The target is a bacterial nuclear transport factor 2 family protein.

Target sequence: MSDTAMPDAIRAFVDTTNAGDSEGFVAAFTDDAYLNDWGREFHGRDGVASWNETDNIGKRSHFDVHGIRAGRMPEQYLLTLTVSGDGYNGPGTFTFDLRDGLIARFLIA

Starting antibody Fv, with each chain numbered sequentially: VH: EVQLVQSGAEVKKPGSSVKVSCKASGGTFSFSLFSWVRQAPGQGLEWMGAIIPYFGTPNYAQKFQGRVTITADESTSTAYMELSSLRSEDTAVYYCARQGSDYYALEYWGQGTLVTVSS VL: NFMLTQPHSVSESPGKTVTISCTRSSGSFDRNDVQWYQQRPGSAPTTVIYEGNKRPSGVPDRFSGSIDSSSNSASLTISGLKTEDEADYYCQSRESDTRNLIFGGGTKLTVL

Structure prediction before any mutation:
Amino acid sequence: MSDTAMPDAIRAFVDTTNAGDSEGFVAAFTDDAYLNDWGREFHGRDGVASWNETDNIGKRSHFDVHGIRAGRMPEQYLLTLTVSGDGYNGPGTFTFDLRDGLIARFLIA
Amino acid sequence: EVQLVQSGAEVKKPGSSVKVSCKASGGTFSFSLFSWVRQAPGQGLEWMGAIIPYFGTPNYAQKFQGRVTITADESTSTAYMELSSLRSEDTAVYYCARQGSDYYALEYWGQGTLVTVSS
Amino acid sequence: NFMLTQPHSVSESPGKTVTISCTRSSGSFDRNDVQWYQQRPGSAPTTVIYEGNKRPSGVPDRFSGSIDSSSNSASLTISGLKTEDEADYYCQSRESDTRNLIFGGGTKLTVL
């Protein structure tokens, strides 16, 4: 039972990954987005596109979403999921900060 | 430039604890991955655990689970590693290291802290 | 959990080529997740290869890395050996589920 509805940008993040839609994936982010993958940093939509190629759609990632909850900050969400594909396989928690309905920060712990 | 400066060498008795600090300068502290790696005399590198300060929840190697505590203080840009219930085989150089922002290697290393455990 | 196994020591003459192996006991080197570190006596390690075959700026191109999926092993190759290459070399990879780092046991390279 979830008290938190999934924001459209996070739904797009999931759906575009599962569909292999790299343009749609990048479009879910702000122009100045920040992405941190366990200490690796990626900046802007170009950085997001680079990470998507090396670590996400380029590795044929599939997301099986288990739930979403509000984070400790305004407009922050935590998505719990299982990742499968040619890269990482296993459970994950993705942290999103939204701004104006798009993903401004994406953090993988 | 990114620099990691560790606290000085320590001599400890068996059964005691040691807390090593790692002051980071240059680069972003909160979102960087900091690892602790030790090396006993004449031995190889051994990963102990890591933290991203923003998340505050460390990962530990199974071998050290229950004896190691890794923390970070964002206000001082300092990471800490505390190892309890010390034994003579814990004598080693303890390194802090930061993962590179552009790639999956420990790019920046502190100078190391020698901890000697002797009776 | 997996182990990374390296030979304890290797030696070779200046100008020759040496290869240091790093065999993973289970699972594969996903995303070319192998790093190689050089450690000279009394110093902290430095990265010579990351992501399987990439060199950081400042590392000579006589250092190269590769992964052989069929033997589940990575290799560090140093051509044109110099006496300054005498050091300990460690491979490192990562557990995919925990992201915990695993180091190989290290290889002492002697240049004679």
């Amino acid at each position: 039972m979830s008290d938190t509805a999934m924001p459209d940008a996070i739904r797009a993040f999931v759906d575009t990954t599962n569909a292999g839609d790299s343009e749609g994936f990048v479009a879910a982010f702000t122009d100045d987005a920040y992405l941190n993958d366990w200490g690796r940093e990626f900046h802007g939509r170009d950085g997001v596109a680079s990470w998507n190629e090396t670590d996400n759609i380029g590795k044929r990632s599939h997301f099986d979403v288990h739930g979403i909850r509000a984070g400790r900050m305004p407009e922050q969400y935590l998505l719990t999921l299982t990742v499968s594909g040619d890269g990482y396989n296993g459970p994950g928690t993705f942290t999103f900060d939204l701004r104006d309905g798009l993903i401004a920060r994406f953090l993988i712990a | 430039e990114v620099q990691l400066v560790q606290s000085g060498a320590e001599v400890k008795k068996p059964g005691s604890s040691v807390k090593v600090s790692c002051k980071a300068s240059g680069g972003t502290f909160s979102f960087s991955l900091f690892s602790w790696v030790r090396q006993a005399p004449g031995q190889g590198l051994e990963w102990m655990g890591a933290i991203i300060p923003y998340f505050g929840t460390p990962n530990y190697a199974q071998k050290f689970q229950g004896r190691v505590t890794i923390t970070a203080d964002e206000s001082t840009s300092t990471a800490y590693m505390e190892l309890s219930s010390l034994r003579s085989e814990d004598t080693a150089v303890y390194y802090c290291a930061r993962q590179g922002s552009d790639y999956y290697a420990l790019e920046y290393w502190g100078q190391g802290t020698l901890v000697t455990v002797s009776s | 959990n997996f182990m990374l196994t390296q030979p304890h020591s290797v030696s070779e003459s200046p100008g020759k080529t040496v290869t240091i192996s790093c065999t993973r006991s289970s699972g594969s080197f996903d995303r070319n997740d192998v790093q190689w570190y050089q450690q000279r006596p009394g110093s902290a390690p430095t990265t010579v290869i990351y992501e399987g075959n990439k060199r950081p700026s400042g590392v000579p191109d006589r250092f190269s890395g590769s992964i052989d999926s069929s033997s589940n092993s990575a290799s560090l190759t140093i051509s044109g050996l110099k006496t300054e290459d005498e050091a300990d070399y460690y491979c490192q990879s990562r557990e995919s589920d925990t992201r915990n780092l695993i180091f190989g046991g290290g290889t002492k390279l002697t240049v004679l």

All structures here are computer models, and every effect on binding is predicted from them rather than measured.

Problem: Heavy-chain Leu33, in CDR-H1, rests against the target's Trp38. What does L33K do?

Solution: Predicted affinity decreases sharply, and the model cannot place the antibody with confidence. The likely cause is the cost of burying a charge where leucine offers a nonpolar surface to the tryptophan ring. The starting design remains the running best.

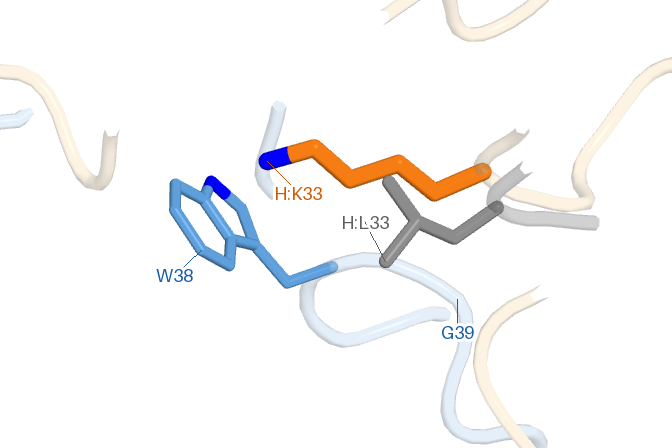
Heavy-chain L33K beside target Trp38 and Gly39, with the old side chain in gray, the new one in orange and target residues in blue. Here and below, any dashes link polar atoms that lie close in one sampled model; the description keeps to bonds found in a majority of the models.

Problem: Light-chain Arg99, in CDR-L3, forms a salt bridge with target Asp37 and lies against Trp38. How does R99Y fare?

Solution: There is a large decrease in predicted affinity, and no reliable binding pose emerges. A rigid, neutral ring is probably a poor substitute for a long, flexible side chain with a positive tip.

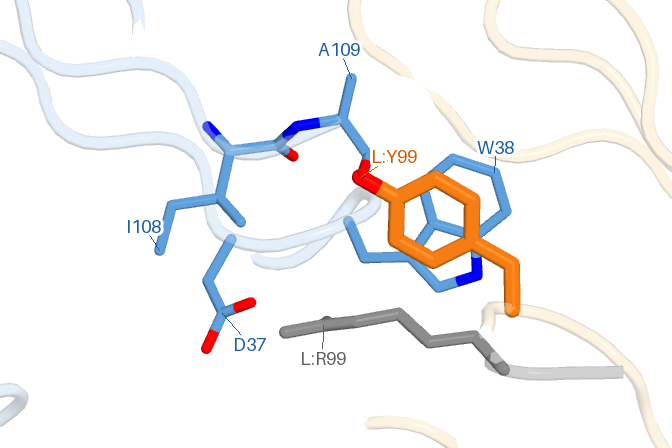
Light-chain R99Y, laid onto the earlier design's pose, with target Asp37, Trp38, Ile108 and Ala109.

Problem: Heavy-chain Ile52, in CDR-H2, also touches target Trp38. What happens with I52M?

Solution: Predicted affinity is about the same, so isoleucine stays. Methionine keeps the contact with Trp38, which suggests that either of these similarly sized hydrophobic residues can cover this part of the ring.

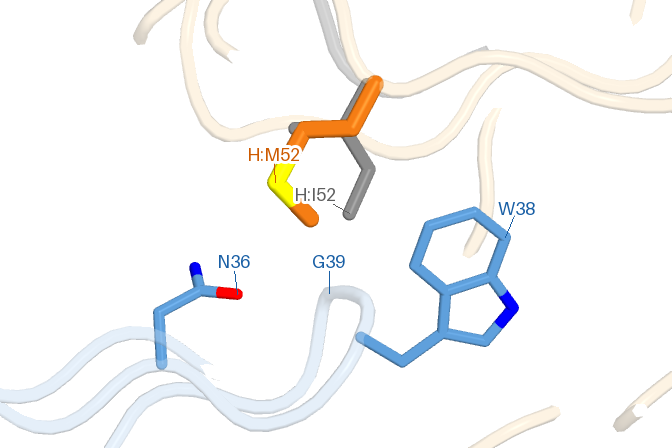
Heavy-chain I52M with target Asn36, Trp38 and Gly39.

Problem: Heavy-chain Tyr103, in CDR-H3, only grazes target Arg40. What is the effect of Y103H?

Solution: Predicted affinity increases, and this candidate becomes the running best. Histidine makes just as little contact with Arg40. Elsewhere, heavy-chain Ser101 stops packing against target Glu41, and light-chain Arg31 loses its salt bridge to target Asp55. These contacts do not explain the gain.

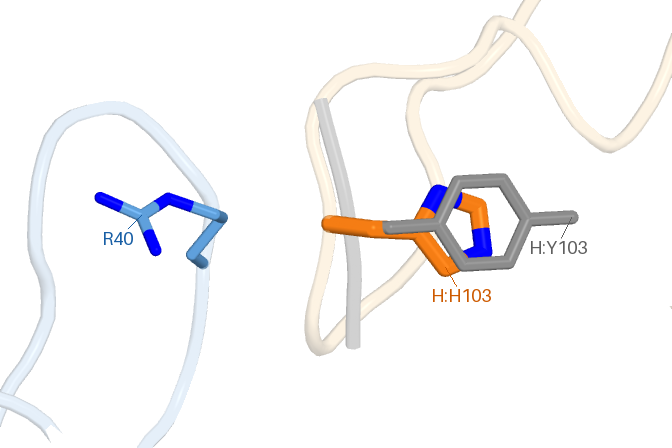
Heavy-chain Y103H next to target Arg40.

Problem: Heavy-chain Thr28, in CDR-H1, sits just within reach of target Glu41. What does T28K bring?

Solution: Predicted affinity hardly moves, and the mutation is not kept. Lysine does lie against Glu41 and forms a salt bridge with it. At the edge of an interface, such a pair may only repay the cost of displacing water and restraining a flexible side chain.

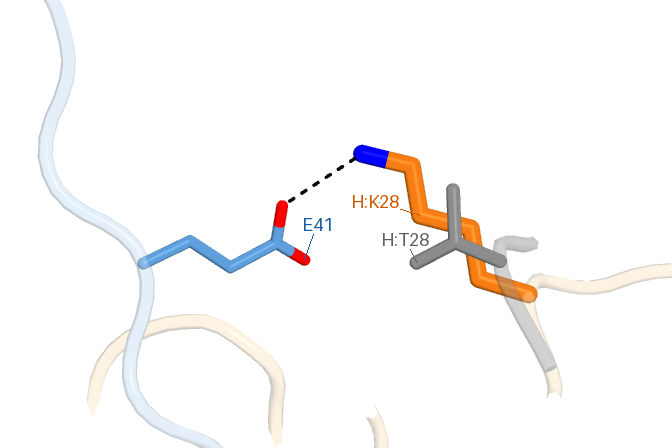
Heavy-chain T28K next to target Glu41.

Problem: Heavy-chain Tyr104, in CDR-H3, packs against target Arg40 and hydrogen-bonds to it. Light-chain Asp97, in CDR-L3, touches target Asn89 and hydrogen-bonds to its backbone. What comes of heavy-chain Y104S/light-chain D97Y?

Solution: The pair leaves predicted affinity essentially unchanged and is set aside. Ser104 scarcely reaches Arg40, while Tyr97 settles against target Gly90 and Pro91. A loss at one site may offset a gain at the other, or neither may matter much.

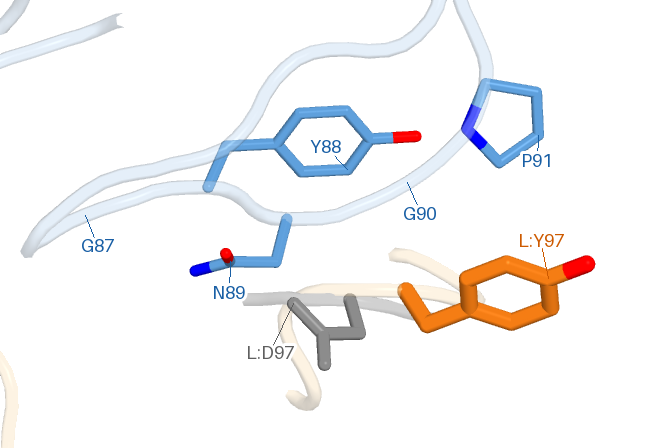
Light-chain D97Y with the target stretch from Gly87 to Pro91.

Problem: Heavy-chain Asp102, in CDR-H3, makes only glancing contact with target Arg40 and Glu41. What does reversing its charge with D102R do?

Solution: Predicted affinity holds roughly steady, so aspartate stays. Arginine reaches target Phe42, with no evident benefit. Since opposite charges fare alike, charge at this position probably matters little.

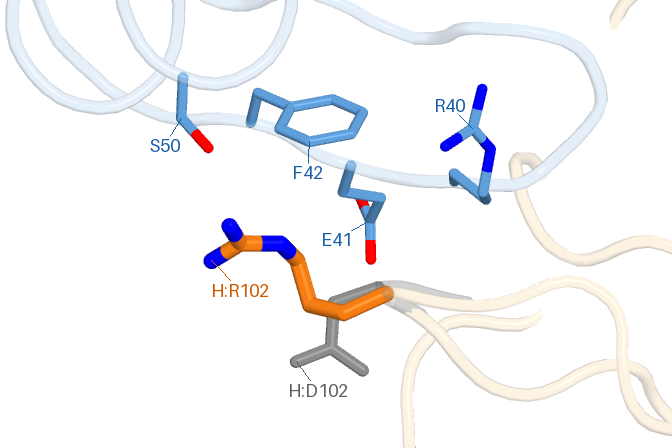
Heavy-chain D102R with target Arg40, Glu41, Phe42 and Ser50.

Problem: In the running best, light-chain Arg99 lies against target Trp38 and hydrogen-bonds to the backbone of Ala109, while heavy-chain Asp102 skims target Arg40 and Glu41. How does heavy-chain D102T/light-chain R99W compare?

Solution: Predicted affinity decreases. Thr102 remains peripheral, and Trp99 touches target Trp38 and Tyr88 but lacks the hydrogen bond. Heavy-chain Phe55 also loses contact with target Ile108. The earlier single mutations make position 99 the likelier cause, though this candidate cannot separate the two.

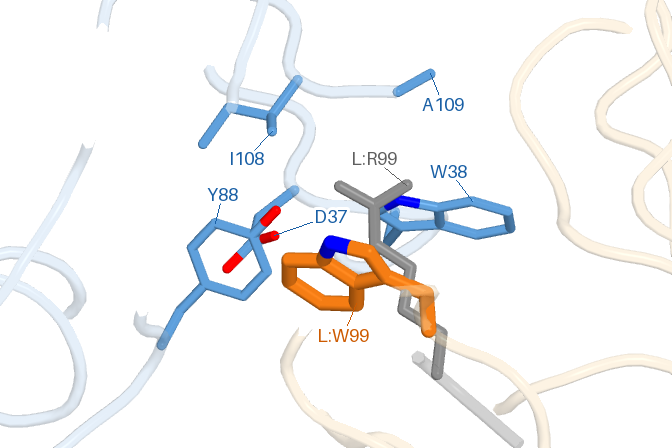
Light-chain R99W with target Asp37, Trp38, Tyr88, Ile108 and Ala109.

Problem: Light-chain Arg99 spans target Trp38 and the Ala109 backbone. What happens with R99V alone?

Solution: Predicted affinity decreases steeply. Valine still touches Trp38, but the hydrogen bond is gone. Heavy-chain Phe55 loses target Ile108, while light-chain Asp97 gains a contact with target Tyr88. Hydrophobic contact alone seems insufficient at position 99, where length, positive charge or both probably count.

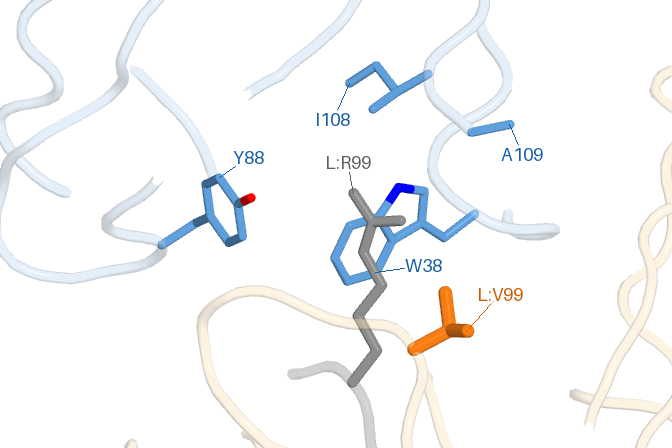
Light-chain R99V with target Trp38, Tyr88, Ile108 and Ala109.

Problem: Heavy-chain Leu33 presents an aliphatic side chain to target Trp38. What does an aromatic one do, in L33F?

Solution: The result is a decrease in predicted affinity. Phenylalanine still meets Trp38, and heavy-chain Tyr104 gains a hydrogen bond to target Asp37. The contacts show no obvious loss, but the ring may be too bulky to fit comfortably.

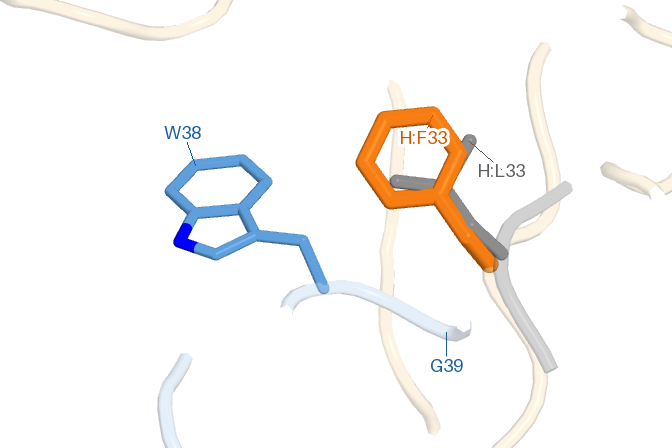
Heavy-chain L33F with target Trp38 and Gly39.

Problem: Heavy-chain Phe55, in CDR-H2, lies across target Leu107, Ile108 and Ala109. What follows from F55E?

Solution: Predicted affinity decreases by a wide margin. Glutamate retains only the Ala109 contact. This stretch of the target is hydrophobic, so the mutation likely both removes useful packing and puts a charge in unfavorable surroundings.

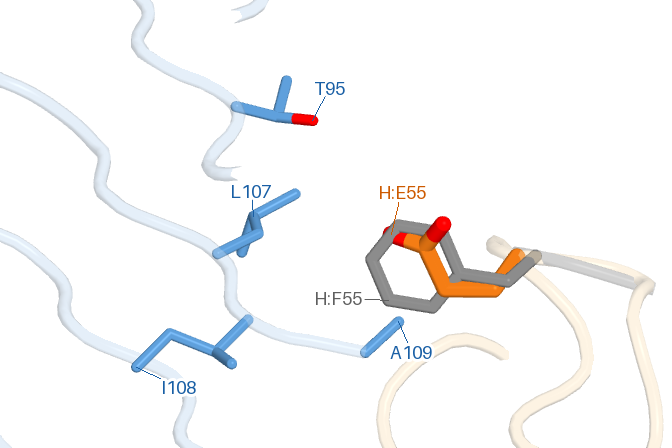
Heavy-chain F55E with target Thr95, Leu107, Ile108 and Ala109.

Problem: Back at heavy-chain Leu33, which touches target Trp38, how does L33E fare?

Solution: A large decrease in predicted affinity follows, and the model finds no convincing pose. Lysine behaved the same way, so this site appears to reject charge of either sign.

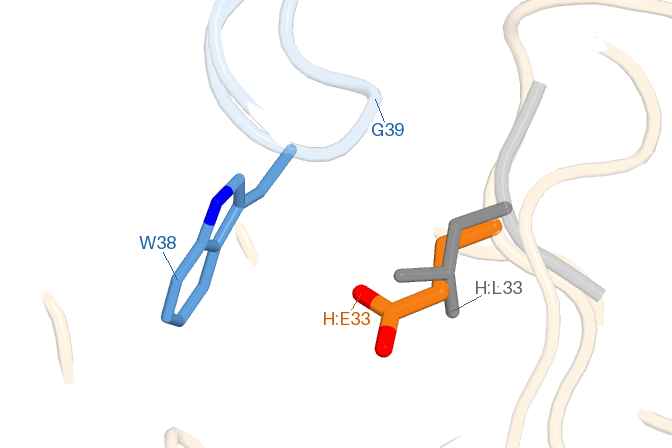
Heavy-chain L33E with target Trp38 and Gly39.

Problem: Heavy-chain L33Y replaces the leucine against target Trp38 with a ring bearing a hydroxyl group. What is the result?

Solution: Predicted affinity decreases. Tyrosine keeps the Trp38 contact, as phenylalanine did. Both rings do less harm than the charged residues but fall short of leucine, which suggests a nonpolar site with limited room.

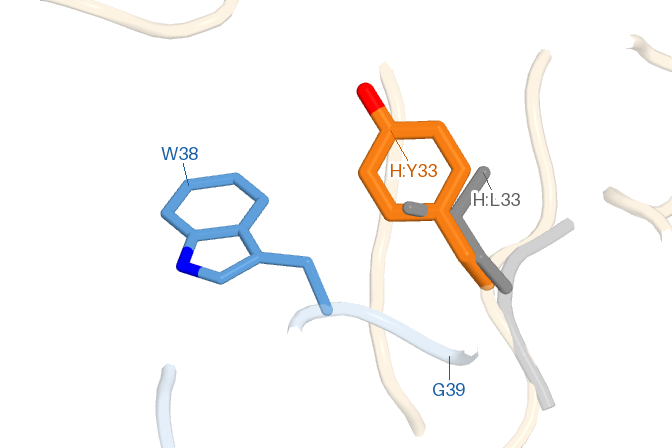
Heavy-chain L33Y with target Trp38 and Gly39.

Problem: Light-chain Ser96, in CDR-L3, brushes target Gly87 and Tyr88, and light-chain Arg99 contacts target Trp38 and Ala109. What does S96L/R99W do?

Solution: This candidate decreases predicted affinity. Leu96 packs against Gly87, and Trp99 against Trp38 and Tyr88, but the hydrogen bond to Ala109 disappears. Both candidates containing R99W lose ground, hinting that extra aromatic contact cannot replace arginine, although neither tests it alone.

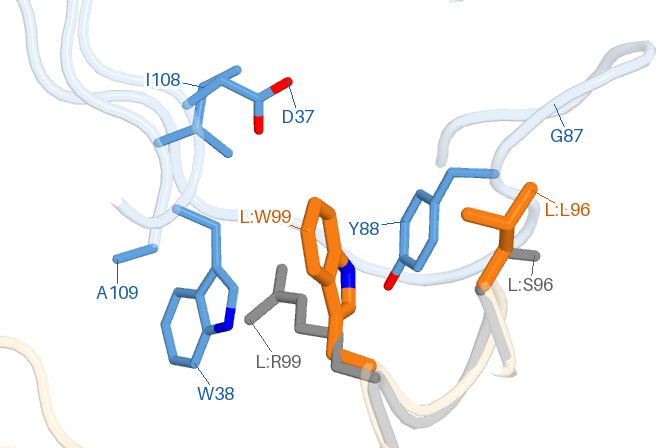
Light-chain S96L/R99W with target Asp37, Trp38, Gly87, Tyr88, Ile108 and Ala109.

Problem: Heavy-chain Gln99, in CDR-H3, hydrogen-bonds to the backbone of target Trp38. What happens with Q99V?

Solution: Predicted affinity decreases. Valine touches target Gly39, but its side chain cannot hydrogen-bond. The neighbors rearrange: heavy-chain Tyr104 moves its hydrogen bond from target Arg40 to Asp37, and Arg40 gains a backbone hydrogen bond with heavy-chain Asp102 and a salt bridge with light-chain Glu51. These additions apparently do not make up for the lost bonds.

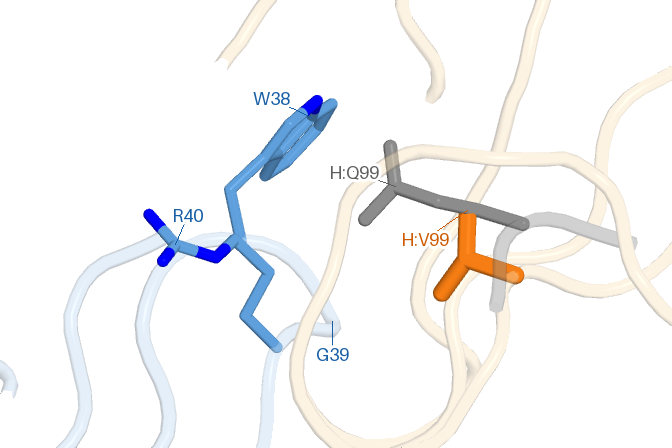
Heavy-chain Q99V with target Trp38, Gly39 and Arg40.

Problem: Heavy-chain L33V shortens the side chain that rests on target Trp38. How does it compare?

Solution: Predicted affinity increases, and L33V joins Y103H in the running best. Valine keeps the Trp38 contact. Heavy-chain Tyr104 now packs against Trp38 too, and heavy-chain Ser101 again packs against target Glu41, though heavy-chain Phe55 loses target Ile108. A smaller hydrophobic residue may let CDR-H3 settle closer, which fits the poorer results with rings and charges.

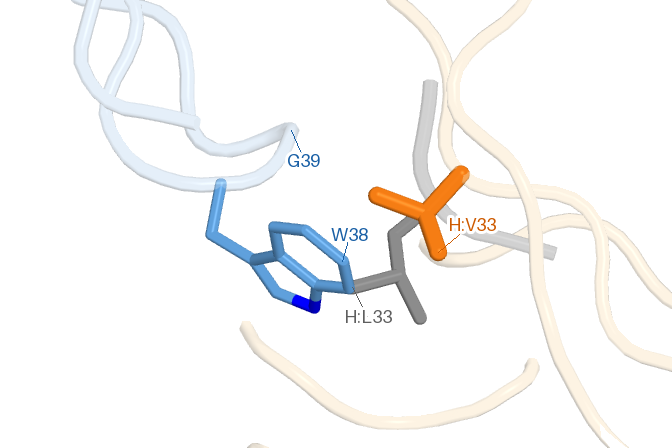
Heavy-chain L33V with target Trp38 and Gly39.

Problem: Heavy-chain Ser101, in CDR-H3, touches target Glu41, and their backbones share a hydrogen bond. Light-chain Arg99 now simply rests on target Trp38. What comes of heavy-chain S101H/light-chain R99F?

Solution: Together they decrease predicted affinity. His101 preserves both interactions with Glu41, Phe99 touches target Trp38 and Tyr88, and heavy-chain Ile52 gains target Ala109. Lost contacts do not explain the result. It matches the other aromatic substitutions at light-chain 99, but the histidine could also contribute.

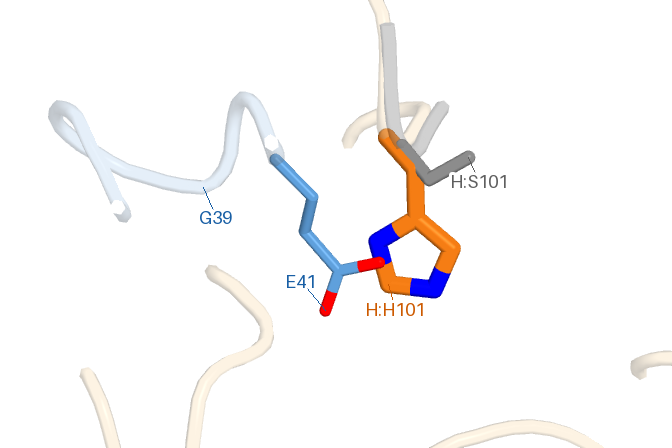
Heavy-chain S101H with target Gly39 and Glu41.

Problem: Light-chain Ser96 just reaches target Tyr88, while light-chain Arg99 lies against target Trp38. What does S96K/R99K do?

Solution: Predicted affinity increases, and both mutations are kept. Lys96 only skims target Gly87 and Tyr88, and Lys99 maintains the Trp38 contact. Like arginine, lysine is long, flexible and positive, which can suit a tryptophan ring. No substantial new contact accounts for the gain, however, and neither mutation can be credited alone.

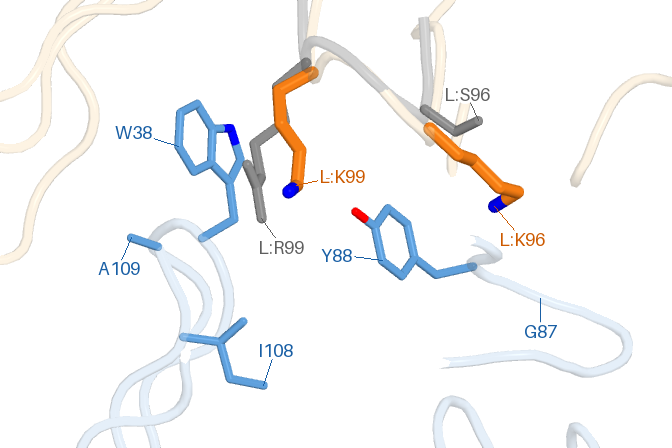
Light-chain S96K/R99K with target Trp38, Gly87, Tyr88, Ile108 and Ala109.

That candidate is the best overall, carrying heavy-chain L33V/Y103H and light-chain S96K/R99K. Its predicted affinity is far higher than that of the starting design, and its interface is modelled with confidence.

Final sequence: VH: EVQLVQSGAEVKKPGSSVKVSCKASGGTFSFSVFSWVRQAPGQGLEWMGAIIPYFGTPNYAQKFQGRVTITADESTSTAYMELSSLRSEDTAVYYCARQGSDHYALEYWGQGTLVTVSS VL: NFMLTQPHSVSESPGKTVTISCTRSSGSFDRNDVQWYQQRPGSAPTTVIYEGNKRPSGVPDRFSGSIDSSSNSASLTISGLKTEDEADYYCQSREKDTKNLIFGGGTKLTVL

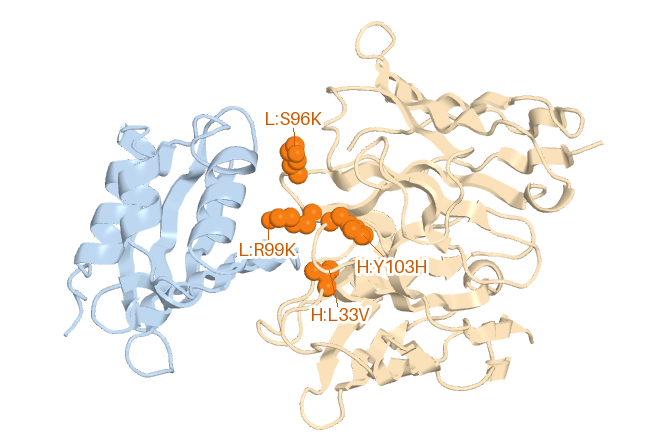
The whole final complex, with the target in pale blue, the antibody in pale orange and the side chains that differ from the start as orange spheres.

The predictions favor a binder built around target Trp38, which is touched by heavy-chain Val33, Ile52 and Tyr104 and by light-chain Lys99. Heavy-chain 33 does best with a small aliphatic side chain, while heavy-chain 52 accepts isoleucine or methionine. Light-chain 99 favors a long, positive residue: arginine, or lysine in combination with light-chain Lys96.

Beside this center, the models favor heavy-chain Phe55 on the hydrophobic patch at target Leu107 and Ala109, with heavy-chain Phe31 and Tyr54, both left unvaried, also covering Leu107. Heavy-chain Gln99 and Ser101 supply hydrogen bonds to the target backbone at Trp38 and Glu41. Histidine is preferred to tyrosine at heavy-chain 103, for reasons the contacts leave open.

The predictions argue against charges or aromatic rings at heavy-chain 33, glutamate at heavy-chain 55, valine at heavy-chain 99, and valine or aromatic residues at light-chain 99. Adding positive residues at the rim, at heavy-chain 28 or 102, creates contacts but brings no clear increase in predicted affinity.